The target is glutamyl-tRNA reductase from Lentilactobacillus, possibly just one domain of it.

Target sequence: MFVIYIGLDFKKLPLDIRENFVFSKSELPAANSALNSEKSILENVILSTCNRTEIYAVVDQIHTGQYYLKRFLARWFNVSLKEIEKFGSYSIKTGRDYSFI

Starting minibinder sequence: MNILLKALKAVMKKYEDARIAFVNTKLGLNAVFEPKDPEDKKRIVKALEIAIKNTSDPDDKAELREFIKELQQ

Structure prediction before any mutation:
């Protein structure tokens, strides 16, 4: 099992798409379930503030998990996969290491 | 599973003003909460107590108990 991360820091985004990456409290139950339904996504944490969105996912395959995490965001926010790839900050932890901060 | 709970703990300390959602289907956890809201914390502790009762893995039980302690300080 592996942990993957994507962070979207809204200060680094074009203003025209900045608010599109925010999950409201009312949206989060559906978003939580939709992400967990993607292939390779076993467990997930979505963190949303007015300044950033972060996702942590436990995955069975790193590359498959990264693809479906990015695809989820692209579909949820109606943006291209290239935009998610361009503006996201990514990290991968193997084993039981979880120091992401 | 241990990895995700540890990530949750770190995130709660750093982003008190956040909205957080997490899913762990093995443990029957699917929750949304705001860490600074004491009623959300009470609800999450109850969900974690139910997960402890429903898991047979003693390592998972111990980790869930540790997380409850950290939520309650």
């Amino acid at each position: 099992m592996f942990v993957i991360y994507i962070g979207l820091d809204f200060k680094k985004l074009p203003l025209d798409i900045r608010e599109n990456f925010v999950f409201s409290k009312s949206e989060l139950p559906a978003a939580n379930s939709a992400l967990n339904s993607e292939k390779s996504i076993l467990e997930n944490v979505i963190l949303s503030t007015c300044n950033r969105t972060e996702i942590y996912a436990v995955v069975d395959q790193i590359h498959t998990g990264q693809y479906y995490l990015k695809r989820f965001l692209a579909r949820w926010f109606n943006v291209s996969l290239k935009e998610i790839e361009k503006f996201g900050s990514y990290s991968i932890k193997t084993g039981r290491d979880y120091s992401f901060i | 599973m241990n990895i995700l709970l540890k990530a949750l703990k770190a995130v709660m300390k750093k982003y008190e003003d956040a909205r957080i959602a997490f899913v762990n289907t093995k443990l029957g956890l699917n929750a949304v909460f705001e860490p600074k809201d004491p009623e959300d914390k009470k609800r999450i502790v109850k969900a974690l107590e139910i997960a402890i009762k429903n898991t047979s893995d003693p390592d998972d039980k111990a980790e869930l108990r540790e997380f409850i302690k950290e939520l309650q300080q």

All the structures and binding effects here come from computation, and none has been measured.

Changing the binder's valine 32 to threonine is predicted to be favorable for binding. This position is on the binder's second strand, where valine rests against the target's Leu28 and Pro29. Threonine has nearly the same branched shape, with a hydroxyl in place of one methyl, and it keeps those contacts. Elsewhere, the binder's Tyr15 picks up a contact with the target's Thr49, while the binder's Glu34 loses its salt bridge to the target's Lys25. A more polar side chain may suit a partly exposed spot, but the contacts don't clearly explain the gain. The Thr32 mutant becomes the running best.

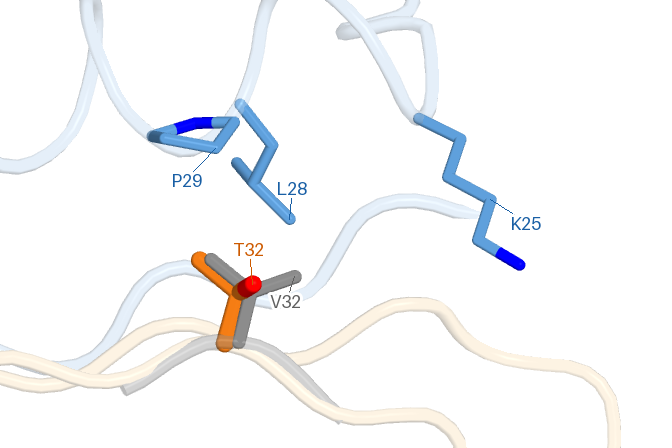
Binder valine 32 to threonine near the target's Lys25, Leu28 and Pro29, with the old side chain in gray, the new one in orange and target residues in blue. Here and below, any dashes link polar atoms that lie close in one sampled model; the text follows the consensus of the predictions, so the two can differ.

Let's talk about alanine 7 to isoleucine. In the model, it helps binding to the target. Ala7, on the binder's first helix, touches the target's Tyr56 with its lone methyl group. Isoleucine keeps that contact and also reaches the target's Val45 and Ile101. The likely explanation is that alanine leaves room in a hydrophobic patch, and the larger nonpolar side chain fills it and buries more greasy surface. This mutation is carried forward, so the running best now has both Ile7 and Thr32.

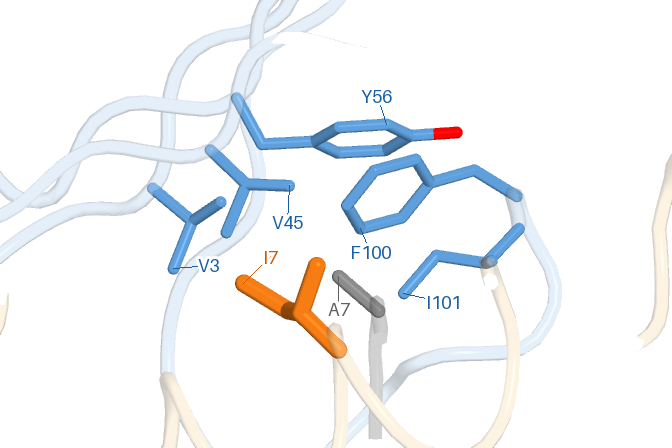
Binder alanine 7 to isoleucine, shown with the target's Val3, Val45, Tyr56, Phe100 and Ile101.

The valine 23 to alanine mutant is predicted to bind less strongly than the running best. Val23 is on the binder's first strand, which pairs with a target strand through backbone hydrogen bonds. Its side chain lies against the target's Asn32, Asn36 and Asn44. Alanine keeps the backbone bond to Asn44, but packs only against Asn36.

The effects spread, too: the binder's Leu4 loses the target's Asn44 and Val45, and the binder's Phe22 also loses Val45. New hydrogen bonds from binder Thr25 to target Asn36, and a contact from binder Ile3 to target Val58, apparently don't compensate. Valine's bulk and its preference for strands probably help seat this segment, so Val23 stays.

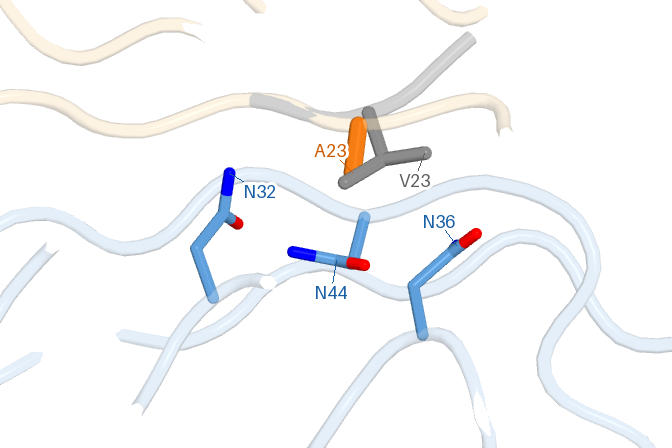
Binder valine 23 to alanine, with the target's Asn32, Asn36 and Asn44.

Threonine 32 to tyrosine weakens predicted binding. Like threonine, the tyrosine touches the target's Leu28 and Pro29, and its longer side chain extends to Lys25 as well. Meanwhile, the binder's Tyr15 loses its contact with the target's Thr49. Reaching more of the target doesn't guarantee a better fit: the ring may nudge the binder out of position where a compact side chain sits comfortably. The running best keeps Thr32.

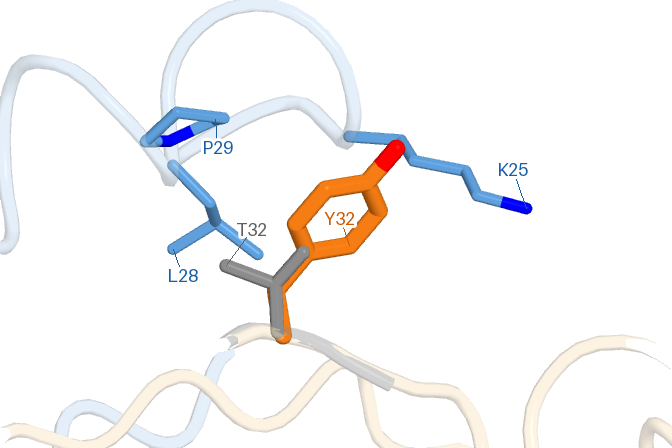
Binder threonine 32 to tyrosine, next to the target's Lys25, Leu28 and Pro29.

For tyrosine 15 to tryptophan, the computed call is binding greatly weakened relative to the running best. Tyr15 sits in the loop after the binder's first helix and does two jobs. It packs against the target's Leu47, Thr49 and Arg52, and it hydrogen bonds to Arg52 and Glu54. The mutant has no reliable bound structure, so there are no new contacts to inspect. Tryptophan is bulkier and lacks the hydroxyl, which can both donate and accept hydrogen bonds, so it plausibly spoils the packing and the polar fit together. Tyr15 is retained.

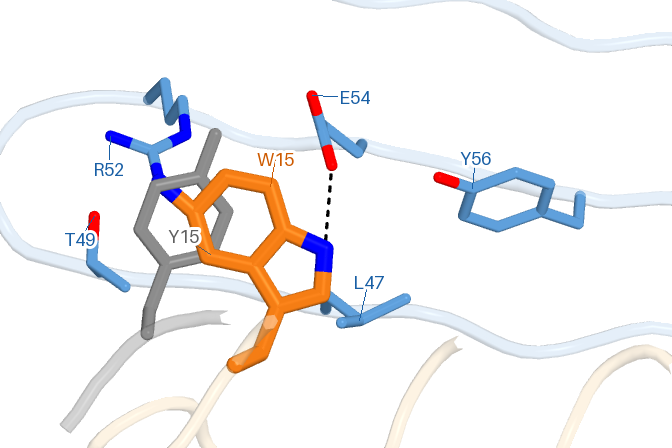
Binder tyrosine 15 to tryptophan, among the target's Leu47, Thr49, Arg52, Glu54 and Tyr56.

Lysine 26 to leucine is strongly unfavorable for predicted binding. Lys26 lies in the loop following the binder's first strand and only grazes the target's Glu43. With leucine there, the model can't settle on how the two proteins meet. That faint contact hardly explains so large a drop. The positive charge might matter near the acidic Glu43, or lysine might help the loop keep its shape. The mutation is dropped.

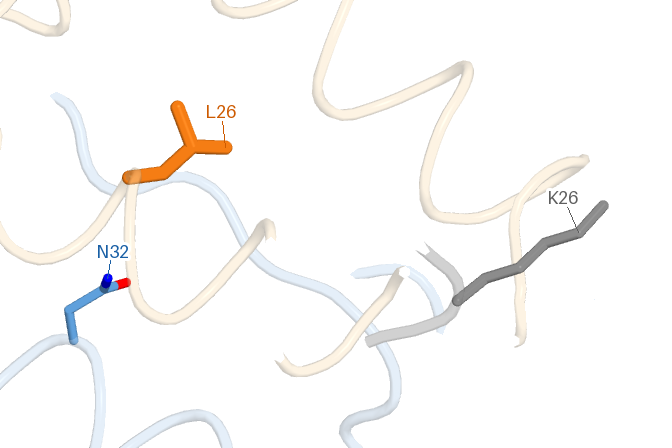
Binder lysine 26 to leucine, overlaid on the earlier design's pose, with the target's Asn32.

Next, consider methionine 1 to tryptophan. It is expected to hurt binding to the target a great deal. Neither side chain makes a lasting contact with the target from this position at the binder's N-terminus. The only contact that changes is nearby, where the binder's Leu4 loses the target's Asn44. A bulky ring might disturb the start of the helix, but the contacts leave the size of the loss unexplained. Met1 stays.

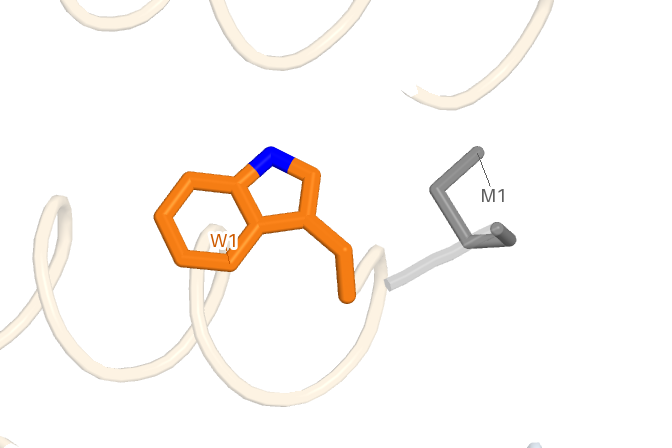
Binder methionine 1 to tryptophan, with the old binder overlaid on the new pose and no target residue near enough to draw.

The lysine 26 to tyrosine mutant probably binds far less strongly, going by the prediction. It trades the loop lysine and its glancing contact with the target's Glu43 for an uncharged aromatic ring, and no convincing complex emerges. Tyrosine has a polar tip that leucine lacks, yet it fares just as poorly. That suggests something about lysine itself is being missed, though the contacts can't say what. The running best is unchanged.

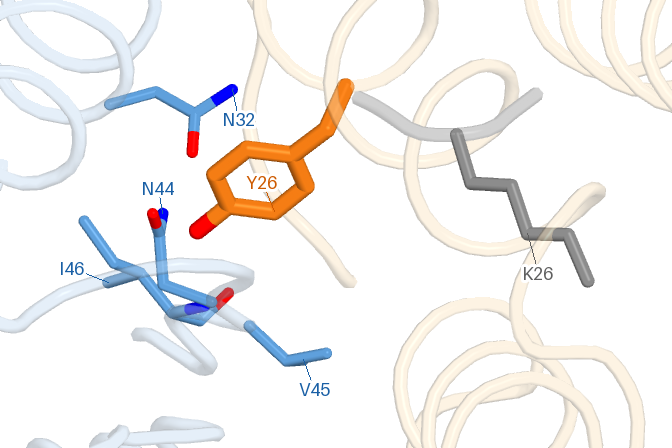
Binder lysine 26 to tyrosine, overlaid on the earlier design's pose, with the target's Asn32, Asn44, Val45 and Ile46.

Isoleucine 7 to glutamine sharply weakens modelled binding. From the first helix, Ile7 spans the target's Val45, Tyr56 and Ile101, whereas glutamine holds on to Tyr56 alone. The binder's Leu4 gains a contact with the target's Val58, and the binder's Glu34 with the target's Lys25, but neither rescues the mutant. Burying an amide without hydrogen bond partners is costly, which probably counts against glutamine in this greasy patch. Taken with the alanine comparison, this suggests the site needs nonpolar bulk, and Ile7 remains.

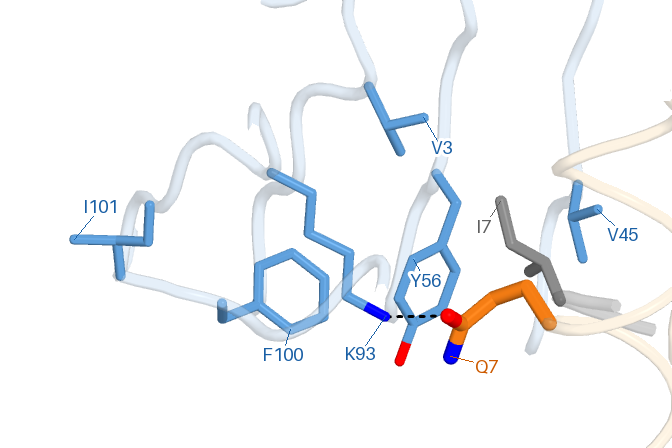
Binder isoleucine 7 to glutamine, shown with the target's Val3, Val45, Tyr56, Lys93, Phe100 and Ile101.

With leucine 8 to tryptophan, the prediction is for much weaker binding relative to the running best. Leu8, also on the first helix, rests on the target's Val45. Tryptophan loses that contact and finds no stable replacement. The binder's Glu34 now touches the target's Lys25, and the binder's Asp37 forms a salt bridge to it, without making up the difference. The ring is probably too large for the space leucine occupies, so Leu8 is kept.

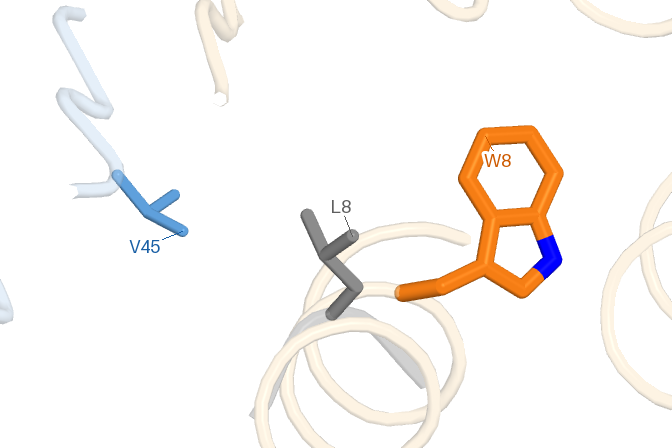
Binder leucine 8 to tryptophan, with the target's Val45.

Alanine 21 to valine comes out as very unfavorable for binding in the model. Ala21 is on the binder's first strand, with its backbone hydrogen bonded to that of the target's Ile46 and its methyl tucked against the target's Leu28 and Asn32. The valine mutant can't be placed on the target with any certainty. Valine normally suits strands, so crowding is the likelier problem: with the backbones held this close, even a modestly larger side chain could push them apart. Ala21 stays.

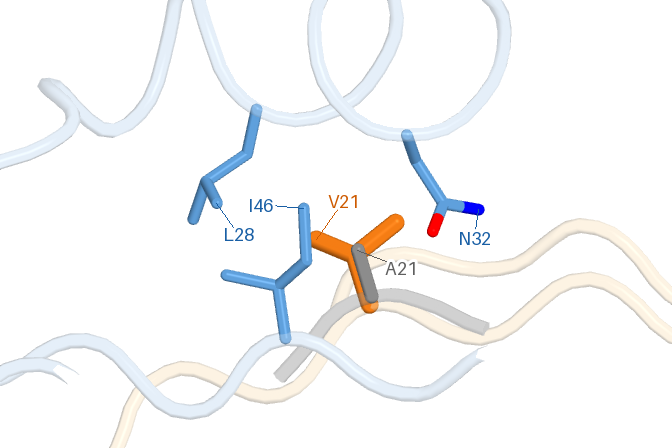
Binder alanine 21 to valine, beside the target's Leu28, Asn32 and Ile46.

Now take lysine 6 to tryptophan. It makes little difference to predicted binding. Lys6, on the first helix, just brushes the target's Tyr98. Tryptophan packs properly against that ring, and the binder's Lys26 gains a backbone hydrogen bond to the target's Glu43. These additions bring no clear benefit, perhaps because position 6 is at the rim of the interface, where much of the side chain stays in water. The running best keeps its lysine.

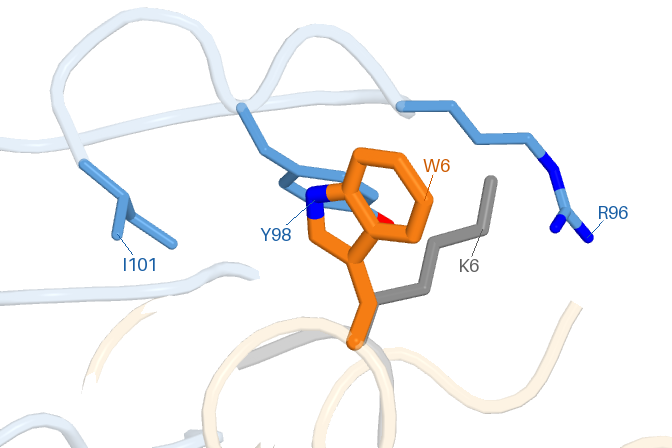
Binder lysine 6 to tryptophan, near the target's Arg96, Tyr98 and Ile101.

The leucine 8 to valine mutant is expected to bind about as strongly as the running best. Valine is shorter but still reaches the target's Val45, and the binder's Asp37 gains a salt bridge to the target's Lys25. That bridge also appears with tryptophan at this position, so the retained Val45 contact is the more likely reason valine is tolerated. A modest aliphatic side chain seems to be enough here. With no clear gain, Leu8 stays.

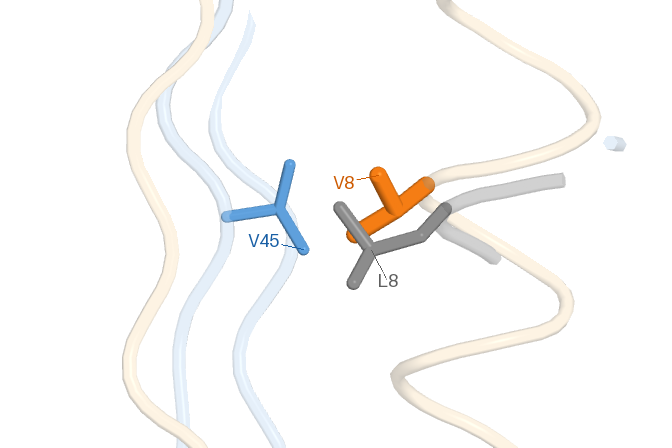
Binder leucine 8 to valine, with the target's Val45.

Lysine 14 to tyrosine greatly weakens computed binding. Lys14, at the end of the binder's first helix, forms a salt bridge with the target's Glu54, the same residue that hydrogen bonds to the binder's Tyr15. The mutant yields no trustworthy binding arrangement. Tyrosine can't supply the positive charge, and its ring may also crowd this polar cluster. The mutation isn't carried forward.

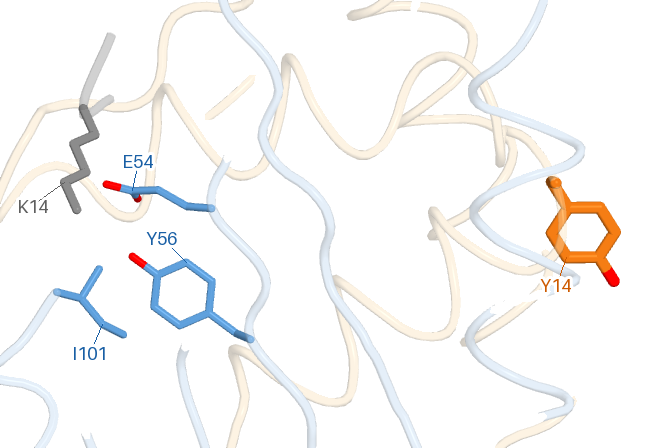
Binder lysine 14 to tyrosine, overlaid on the earlier design's pose, with the target's Glu54, Tyr56 and Ile101.

For asparagine 24 to methionine, the model calls binding far weaker than in the running best. Asn24, on the binder's first strand, lies against the target's Glu43, and in the starting design it hydrogen bonds to that residue as well. With methionine, the position of the binder on the target becomes uncertain. A short amide is plausibly a better neighbor for a carboxylate than a long nonpolar chain, and it may also help shape the adjoining loop. Asn24 is retained.

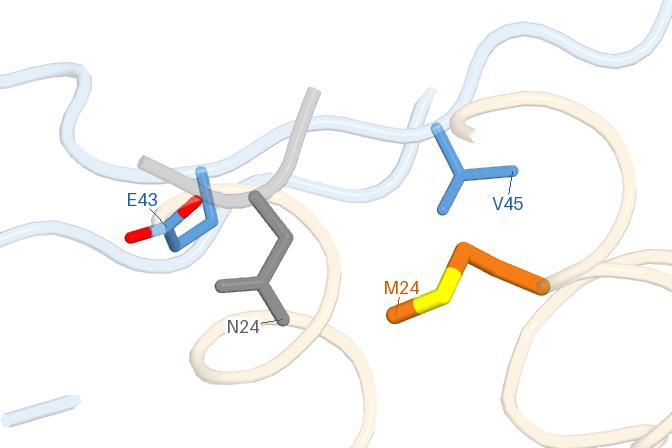
Binder asparagine 24 to methionine, overlaid on the earlier design's pose, with the target's Glu43 and Val45.

Lysine 26 to alanine is predicted to be highly unfavorable for binding. It cuts the loop side chain that skims the target's Glu43 down to a methyl, and again no dependable complex is found. Since alanine fares as badly as leucine and tyrosine, crowding can't be the shared cause. All three remove the positive charge, which makes that a reasonable suspect, although an effect on the binder's own fold is also possible. Lys26 stays.

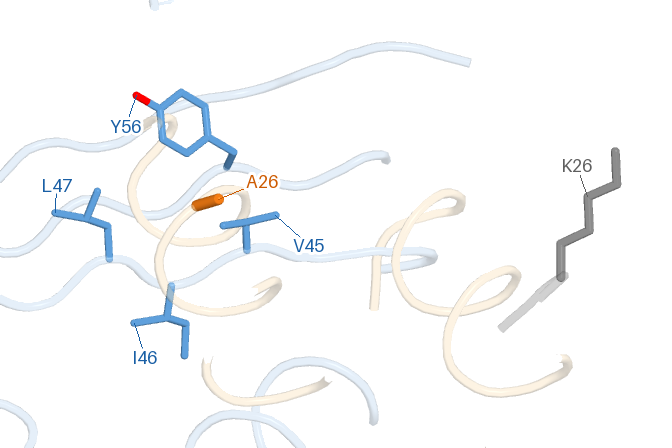
Binder lysine 26 to alanine, overlaid on the earlier design's pose, with the target's Val45, Ile46, Leu47 and Tyr56.

The best design overall carries valine 32 to threonine and alanine 7 to isoleucine. It is predicted to bind far better than the starting design, and its interface is modelled with confidence.

Final sequence: MNILLKILKAVMKKYEDARIAFVNTKLGLNATFEPKDPEDKKRIVKALEIAIKNTSDPDDKAELREFIKELQQ

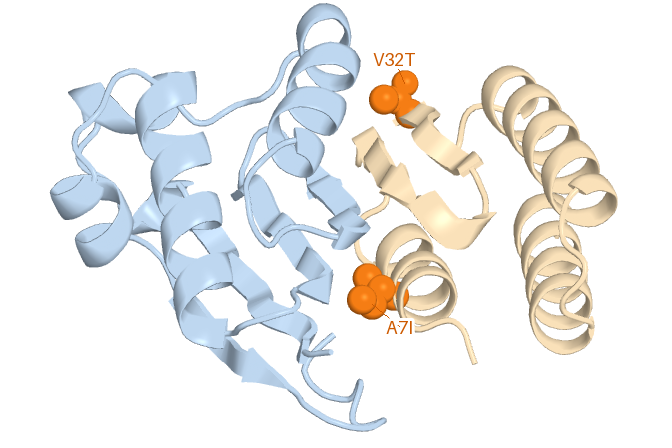
The final complex, with the target in pale blue, the binder in pale orange and the side chains that differ from the start as orange spheres.

For this target, the predictions favor a binder that pairs a strand with the target's backbone and covers the neighboring hydrophobic surface with a helix. The binder's Arg19, Ala21 and Val23 make the backbone bonds to the target's Ser48, Ile46 and Asn44, respectively. Along that strand, position 21 does better small, position 23 with valine's bulk, and position 24 with asparagine beside the target's Glu43. On the second strand, a compact threonine at 32 suits the target's Leu28 and Pro29.

On the helix, the binder's Ile3, Leu4, Ile7, Leu8, Ala10 and Val11 cover a surface that includes the target's Val45, Leu47, Tyr56, Tyr98 and Ile101. The models prefer a sizable aliphatic side chain at 7 and accept leucine or valine at 8, while an aromatic ring at 6 adds little. At the helix's end, they favor Lys14 and Tyr15 facing the target's Glu54 and Arg52.

The predictions argue against glutamine in the hydrophobic patch and against large rings at binder positions 1, 8, 14 and 32, or tryptophan at 15. They also favor leaving the binder's Lys26 alone, even though it makes so little contact with the target.